# Mutating a two-helix minibinder against cfp10A

A phenylalanine on a strand of cfp10A, a 9.5 kDa culture filtrate antigen from Pseudomonadota, meets both helices of this 64-residue minibinder. Other nonpolar side chains lie beside it, bordered by serines and arginines.

Target sequence: MPVILVPSSLRRYTAQQAQVTVEGDTVQSVLDSLVDDLPEMRGHLFTANRLRPFVMVFKNGQDIRLLDGLETPVESRDEIRILASIAGG

Starting binder sequence: NNLSRAEREREREKERLLRTFRRFRRRTMREMPREAKSGEDVASVPREMASLAGEVMDVVREIN

Here is the predicted structure of the unmutated complex.
């Protein structure tokens, strides 16, 4: 299962854990699994079914916008870092 | 060289993160008003960007 690096401001939803693991084989499915497991995070990451504009996602240190975006493949050894604004919520 | 391999890797990671964020910020500040003209809260963009910058700086501190 890939490792998700949780931004410090959202660790209140992960029992203060900086890392969690989820199932998924694309960035989209990893993020879906994350917010399904931790529903309180959904509003910080998504508006409707779209990633909010002030959310950045990295795979192994590389911004997914430079890869295939939400369709970027994810393997069990990958690290997915999330950065998200909390000002809206 | 006096820095360990791990320290050099952490410094490169911080530099890459900051560079990527600055590019994202520049692009977003230019393009977000155009994307949000149909009713989104454009007035919040500076606040949202400042919040995201804070998250970036938190990661920089954790890498150290």
């Amino acid at each position: 299962m890939p490792v998700i690096l949780v931004p410090s401001s959202l660790r209140r939803y992960t029992a203060q854990q900086a890392q969690v693991t989820v199932e998924g084989d694309t960035v989209q499915s990893v993020l879906d699994s994350l917010v399904d497991d931790l529903p309180e995070m959904r509003g910080h990451l998504f508006t409707a079914n779209r990633l909010r504009p002030f959310v950045m996602v990295f795979k192994n240190g590389q911004d997914i916008r430079l890869l295939d975006g939400l369709e970027t493949p994810v393997e069990s050894r990958d690290e997915i870092r999330i950065l998200a604004s909390i000002a809206g919520g | 060289n006096n820095l360990s391999r791990a320290e050099r890797e952490r410094e490169r990671e911080k530099e890459r993160l900051l560079r990527t964020f600055r590019r994202f910020r520049r692009r977003t500040m230019r393009e977000m008003p155009r994307e949000a003209k149909s009713g989104e809260d454009v007035a919040s963009v500076p606040r949202e960007m400042a919040s995201l910058a804070g998250e970036v700086m938190d990661v920089v501190r954790e890498i150290n």

That phenylalanine is target F54, and it forms a hydrophobic patch with M56, F58 and L83. All structures and outcomes here are predictions from a model, untested by experiment. Each step mutates the best design so far and is compared with it.

## Step 1: R to M at position 16, L to F at 17, F to N at 24, M to K at 49

In the binder's first helix, R16 grazes target G61, L17 rests on target F58 and F24 on target M56. In the second, M49 contacts target F54. Mutating all four is predicted to be strongly deleterious. The variant has no reliable placement on the target. Polar groups at 24 and 49 may suit the patch poorly, but the effects cannot be separated.

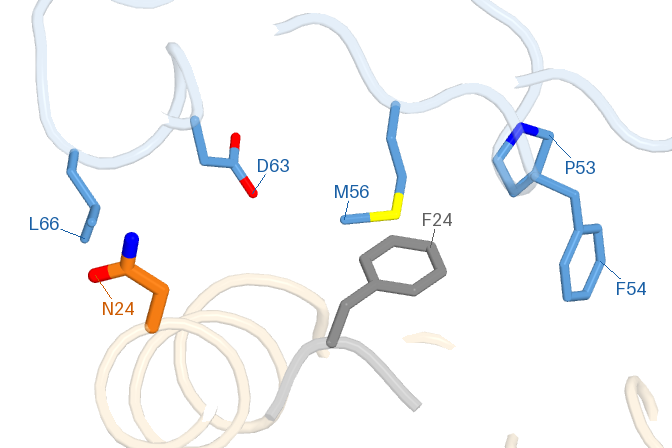
F to N at position 24, overlaid on the earlier pose, with the old side chain gray, the new one orange and target residues, including F54 and M56, blue. In every panel, a dashed line is a polar contact in that particular model; the text counts only contacts that most of the models share.

## Step 2: R to E at position 47, E to T at 48, M to F at 49, E to Y at 62

Along the second helix, R47 touches target A87, E48 and M49 lie against target F54, and E62 pairs with target R11. E48 also forms a salt bridge with target R52 and hydrogen bonds with target S85 and G88. The variant scores far below the starting design, and its binding mode is uncertain. Losing the polar network around E48 is one possible cause among several.

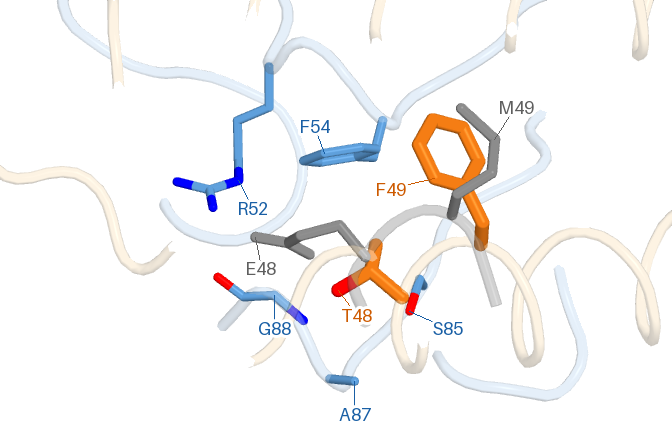
E to T at position 48 and M to F at 49, with target R52, F54 and S85.

## Step 3: L to P at position 17

Binder L17 sits within the first helix, against target F58. With proline there, predicted affinity falls sharply. No dependable complex emerges. Proline lacks the backbone hydrogen that a helix needs for bonding, so the damage may reflect a distorted helix as much as a lost contact.

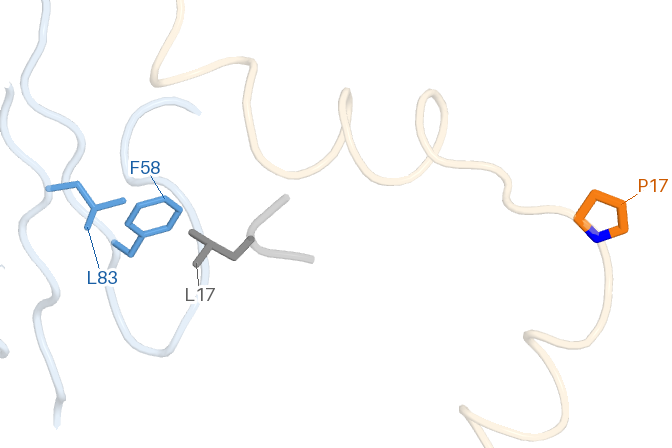
L to P at position 17, overlaid on the earlier pose beside target F58 and L83.

## Step 4: E to Y at position 48

This mutation replaces only E48, the binder's link to target R52, F54, S85 and G88. It is predicted to be damaging. Tyrosine lies against target F54 and A87 and keeps the backbone hydrogen bond to S85, while binder E55 gains a bond to the backbone of target S9. The salt bridge and glutamate's side-chain hydrogen bonds disappear, and ring packing apparently does not make up for them.

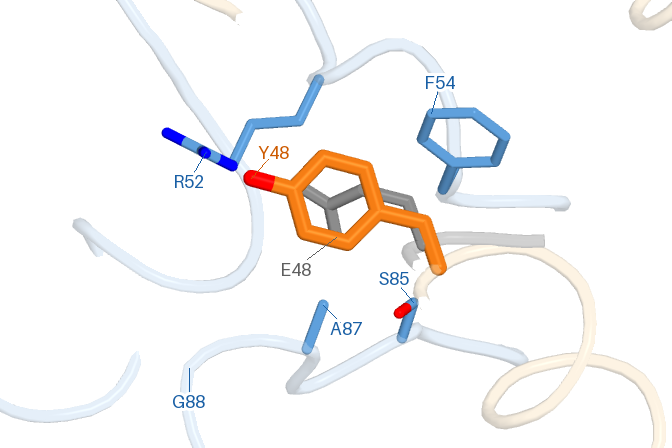
E to Y at position 48, with target R52, F54, S85, A87 and G88.

## Step 5: E to M at position 55

Binder E55, in the second helix, hydrogen bonds to S9 in a target loop. The methionine variant scores below the starting design. The new side chain touches target S9, A84 and S85, but binder S51 loses its bond to target S85, and binder L52 its contact with target F54. The loop probably favors a polar partner over extra nonpolar surface.

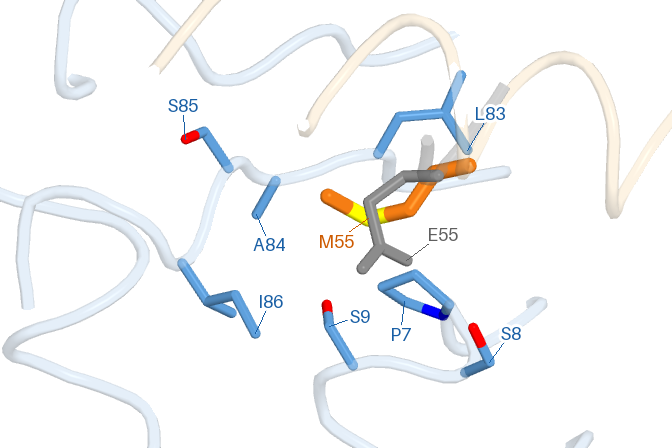
E to M at position 55, with target S8, S9, A84 and S85.

## Step 6: T to I at position 20, L to H at 52

Binder T20 contacts target F58 and D63, while L52, in the second helix, nestles among target F54, M56, L83 and A84. Together the mutations are predicted to be severely damaging. The binder can no longer be placed with confidence. A polar histidine in the middle of the patch is a plausible cause, though position 20 may contribute.

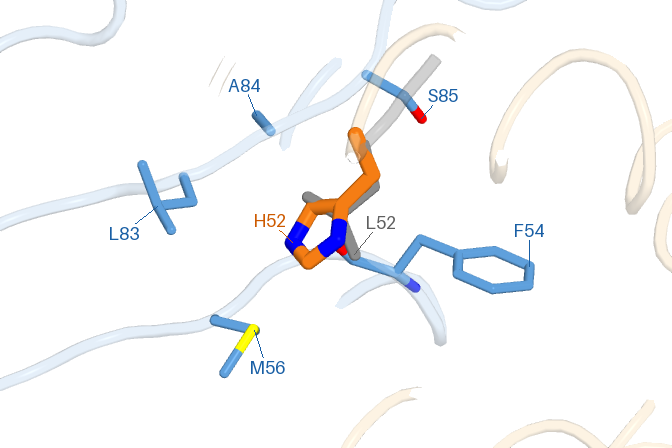
L to H at position 52, with target F54, M56, L83 and A84.

## Step 7: P to T at position 33, V to W at 59

Binder P33, in the first helix, has no lasting contact with the target, and V59, in the second, touches target R81. Predicted affinity rises, and both mutations are carried forward.

Tryptophan spans target F58, G61, R81 and L83, while T33 stays out of the interface. Binder E62 switches its salt bridge from target R11 to R81, and binder E55 reaches target L83. Hydrogen bonds from binder S51 to target S85 and binder D58 to target S8 are lost. The broad ring likely helps by covering surface that valine cannot reach, although neither mutation is tested alone.

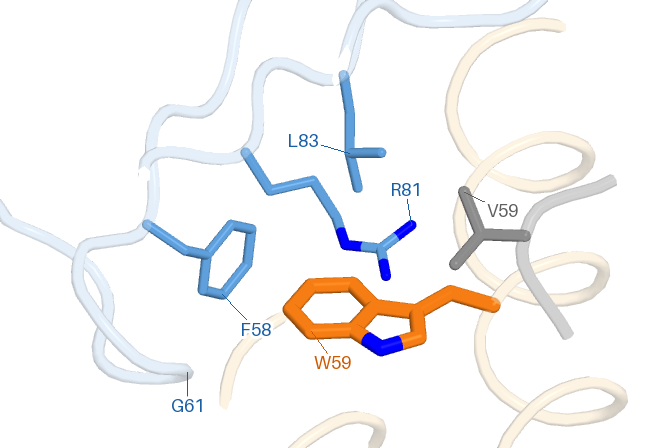
V to W at position 59, with target F58, G61, R81 and L83.

## Step 8: M to I at position 49

Binder M49 leans on target F54. Isoleucine in its place scores below the best design so far. It still touches F54, so the contacts do not explain the drop. A flexible methionine may simply fit the ring better than a branched side chain.

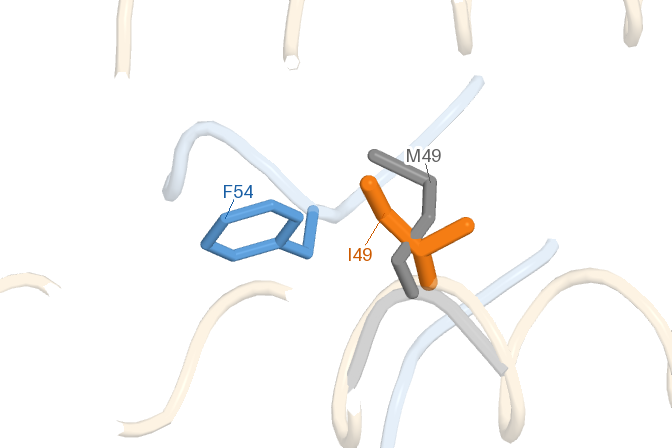
M to I at position 49, beside target F54.

## Step 9: L to Y at position 17, R to W at 27, S to F at 51, L to G at 52

Binder L17 contacts target F58, and R27 lies near the like charge of target R65. Binder S51 touches target S85 and bonds to the backbone of I86, while binder L52 occupies the middle of the patch. The combination is predicted to be highly deleterious and yields no trustworthy pose. Glycine removes the central side chain and tends to destabilize helices, which could outweigh any relief of charge repulsion. The three new rings may also fit badly.

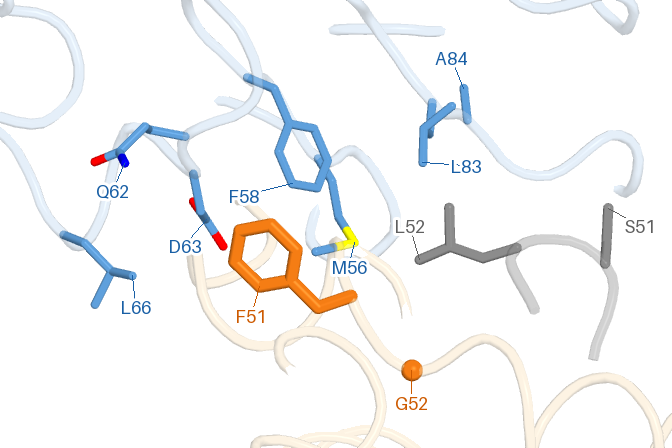
L to G at position 52 and S to F at 51, overlaid on the earlier pose with target M56, F58, L83 and A84.

## Step 10: T to K at position 20, L to N at 52

The residues replaced are again binder T20, next to target F58 and D63, and binder L52, among target F54, M56, L83 and A84. Predicted affinity falls steeply, leaving the bound arrangement unresolved. Burying an amide among nonpolar groups is probably costly. All three variants lacking L52 fare very poorly, but each carries other mutations too.

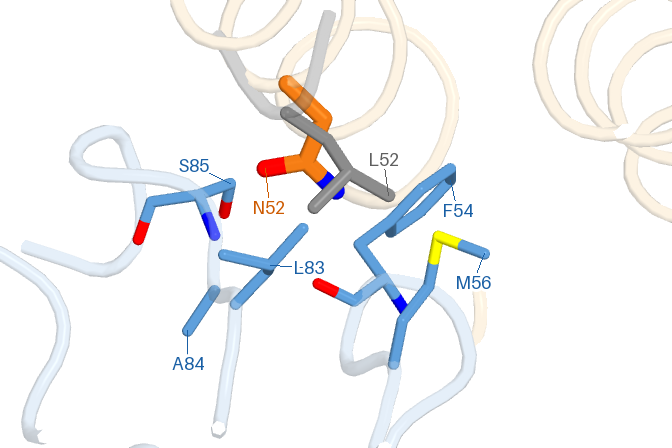
L to N at position 52, overlaid on the earlier pose with target F54, M56, L83 and A84.

## Step 11: F to W at position 24

Binder F24 rests on target M56. Enlarging its ring to tryptophan is predicted to be very damaging. W24 touches target F54, M56 and R65, and binder R47 reaches target G89, but binder T20 loses target F58. The added bulk may shift the first helix, so that touching more residues gives a poorer fit.

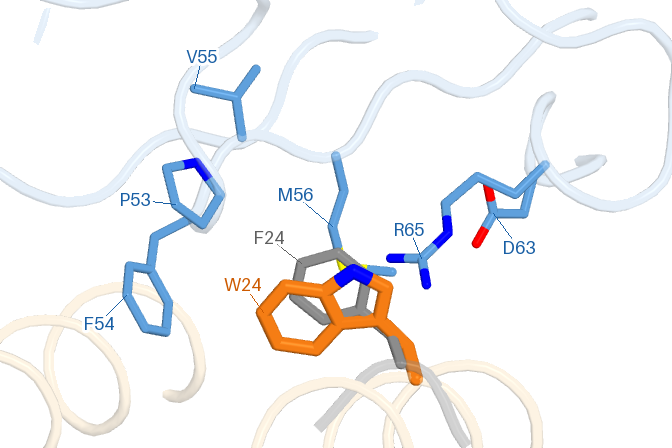
F to W at position 24, with target F54, M56 and R65.

## Step 12: W to F at position 59, E to N at 62

Binder W59 covers target F58, G61, R81 and L83, and binder E62 pairs with target R81. The double mutant scores far below the best design so far. Phenylalanine retains only R81 and L83, and asparagine makes no persistent contact. Binder E55 also loses its hold on target S8 and L83. The smaller ring, the missing salt bridge or both could be responsible.

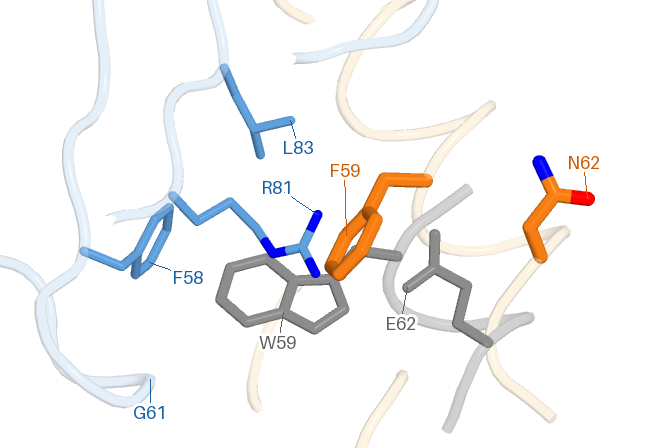
W to F at position 59 and E to N at 62, with target F58, G61, R81 and L83.

## Step 13: F to L at position 24

Here binder F24, on target M56, gives way to a smaller aliphatic residue. Predicted affinity falls by a wide margin. Leucine still meets M56, and binder T20 and F21 now do as well, so the contacts offer no clear explanation. Together with the tryptophan result, this suggests that phenylalanine's particular size and flat shape matter.

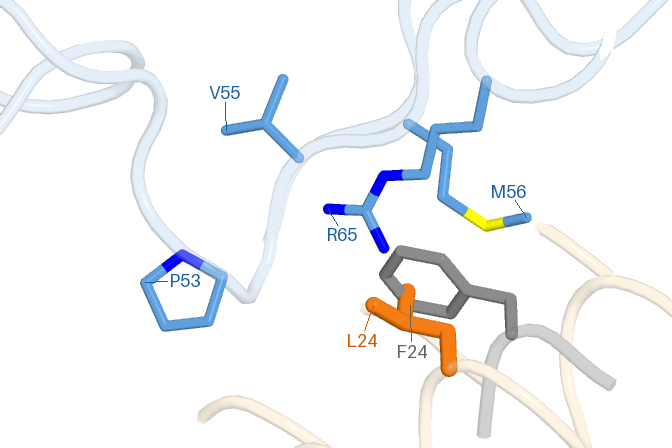
F to L at position 24, with target P53, V55, M56 and R65.

## Step 14: M to E at position 32

Binder M32, late in the first helix, touches target P53 and F54. Glutamate is predicted to be beneficial and is kept. It contacts the same residues. Binder F21 gains target M56 and binder T28 gains target P53, while binder T20 and V45 ease away from target F58 and F54, respectively. Glutamate's methylene groups may preserve packing while its charge faces water, but the reason for the gain is unclear.

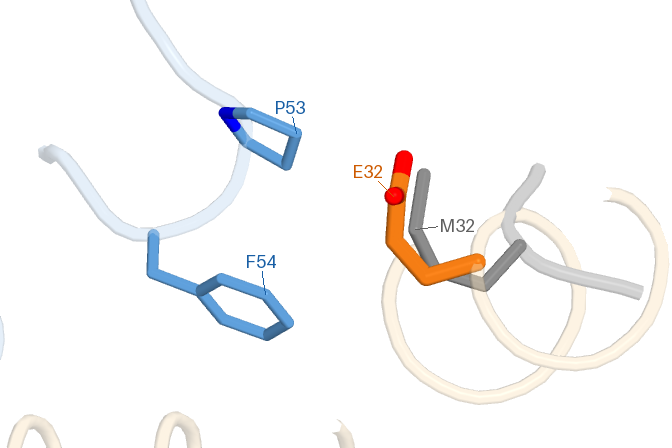
M to E at position 32, with target P53 and F54.

## Step 15: E to R at position 35, S to R at 44, V to A at 45, P to H at 46

Binder E35, in the first helix, and S44 and P46, in the second, make no sustained target contact, and V45 only brushes target F54. The set is predicted to be advantageous, and all four mutations are retained. The new residues are just as peripheral, and binder F21 loosens its contact with target M56. With no new contacts to explain it, the gain may come from the binder's own fold, since alanine and histidine generally suit helices better than valine and proline.

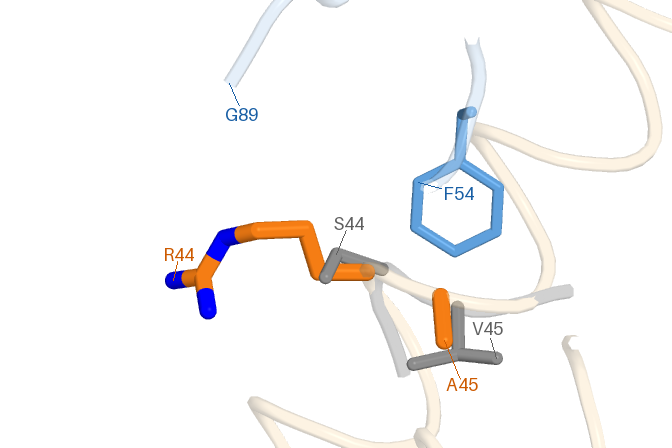
V to A at position 45 and S to R at 44, with target F54 and G89.

## Step 16: F to I at position 21, F to I at 24, E to S at 48, E to T at 55

Binder F21 skims target M56, and F24 contacts target M56 and R65. Binder E48 meets target F54, S85 and A87, while binder E55 bonds to target S8 and S9 and touches L83. This variant scores far below the best design so far, with no convincing docked structure. Serine and threonine may be too short to reach the loops, and losing the ring at 24 probably adds to the cost.

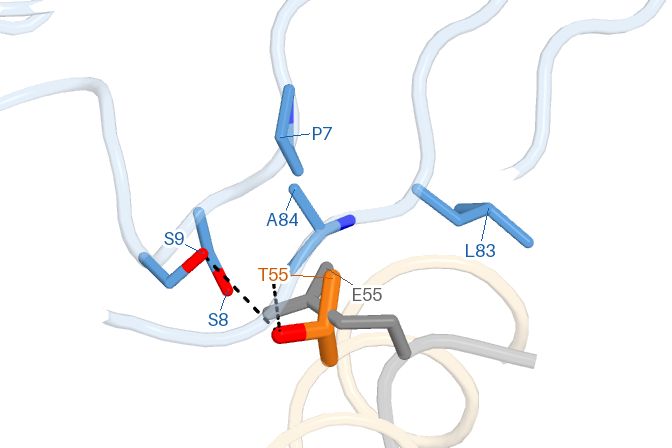
E to T at position 55, with target S8, S9 and L83.

## The resulting design

The best design overall comes from step 15 and scores far above the start, with a confidently predicted interface. It carries M to E at position 32, P to T at 33, E to R at 35, S to R at 44, V to A at 45, P to H at 46 and V to W at 59.

Final binder sequence: NNLSRAEREREREKERLLRTFRRFRRRTMREETRRAKSGEDVARAHREMASLAGEVMDWVREIN

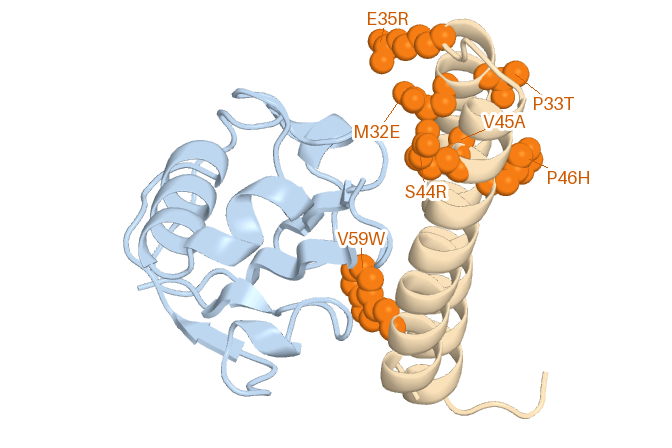
The final complex, with the target pale blue, the binder pale orange and side chains that differ from the start as orange spheres.

## What this target wants from a binder

The predictions favor a closely fitted hydrophobic center. Binder L52 sits among target F54, M56, L83 and A84, flanked by binder M49 on target F54, L17 on target F58 and F24 on target M56. Shape appears to count: phenylalanine at 24 scores far above both tryptophan and leucine, and methionine at 49 above isoleucine. At one end, the favored designs place a broad tryptophan at 59 and a glutamate at 62 against target R81, although that evidence comes from combined mutations.

Around the rim, the predictions favor glutamates: at 48 for hydrogen bonding to target S85, at 55 for the loop holding target S8 and S9, and at 32 beside target P53 and F54. They disfavor proline at 17, trading the hydrogen bonds at 48 or 55 for bulk and, less certainly, polar residues or glycine at 52. Positions outside the main interface are also worth varying, since predicted affinity can rise without any new contact.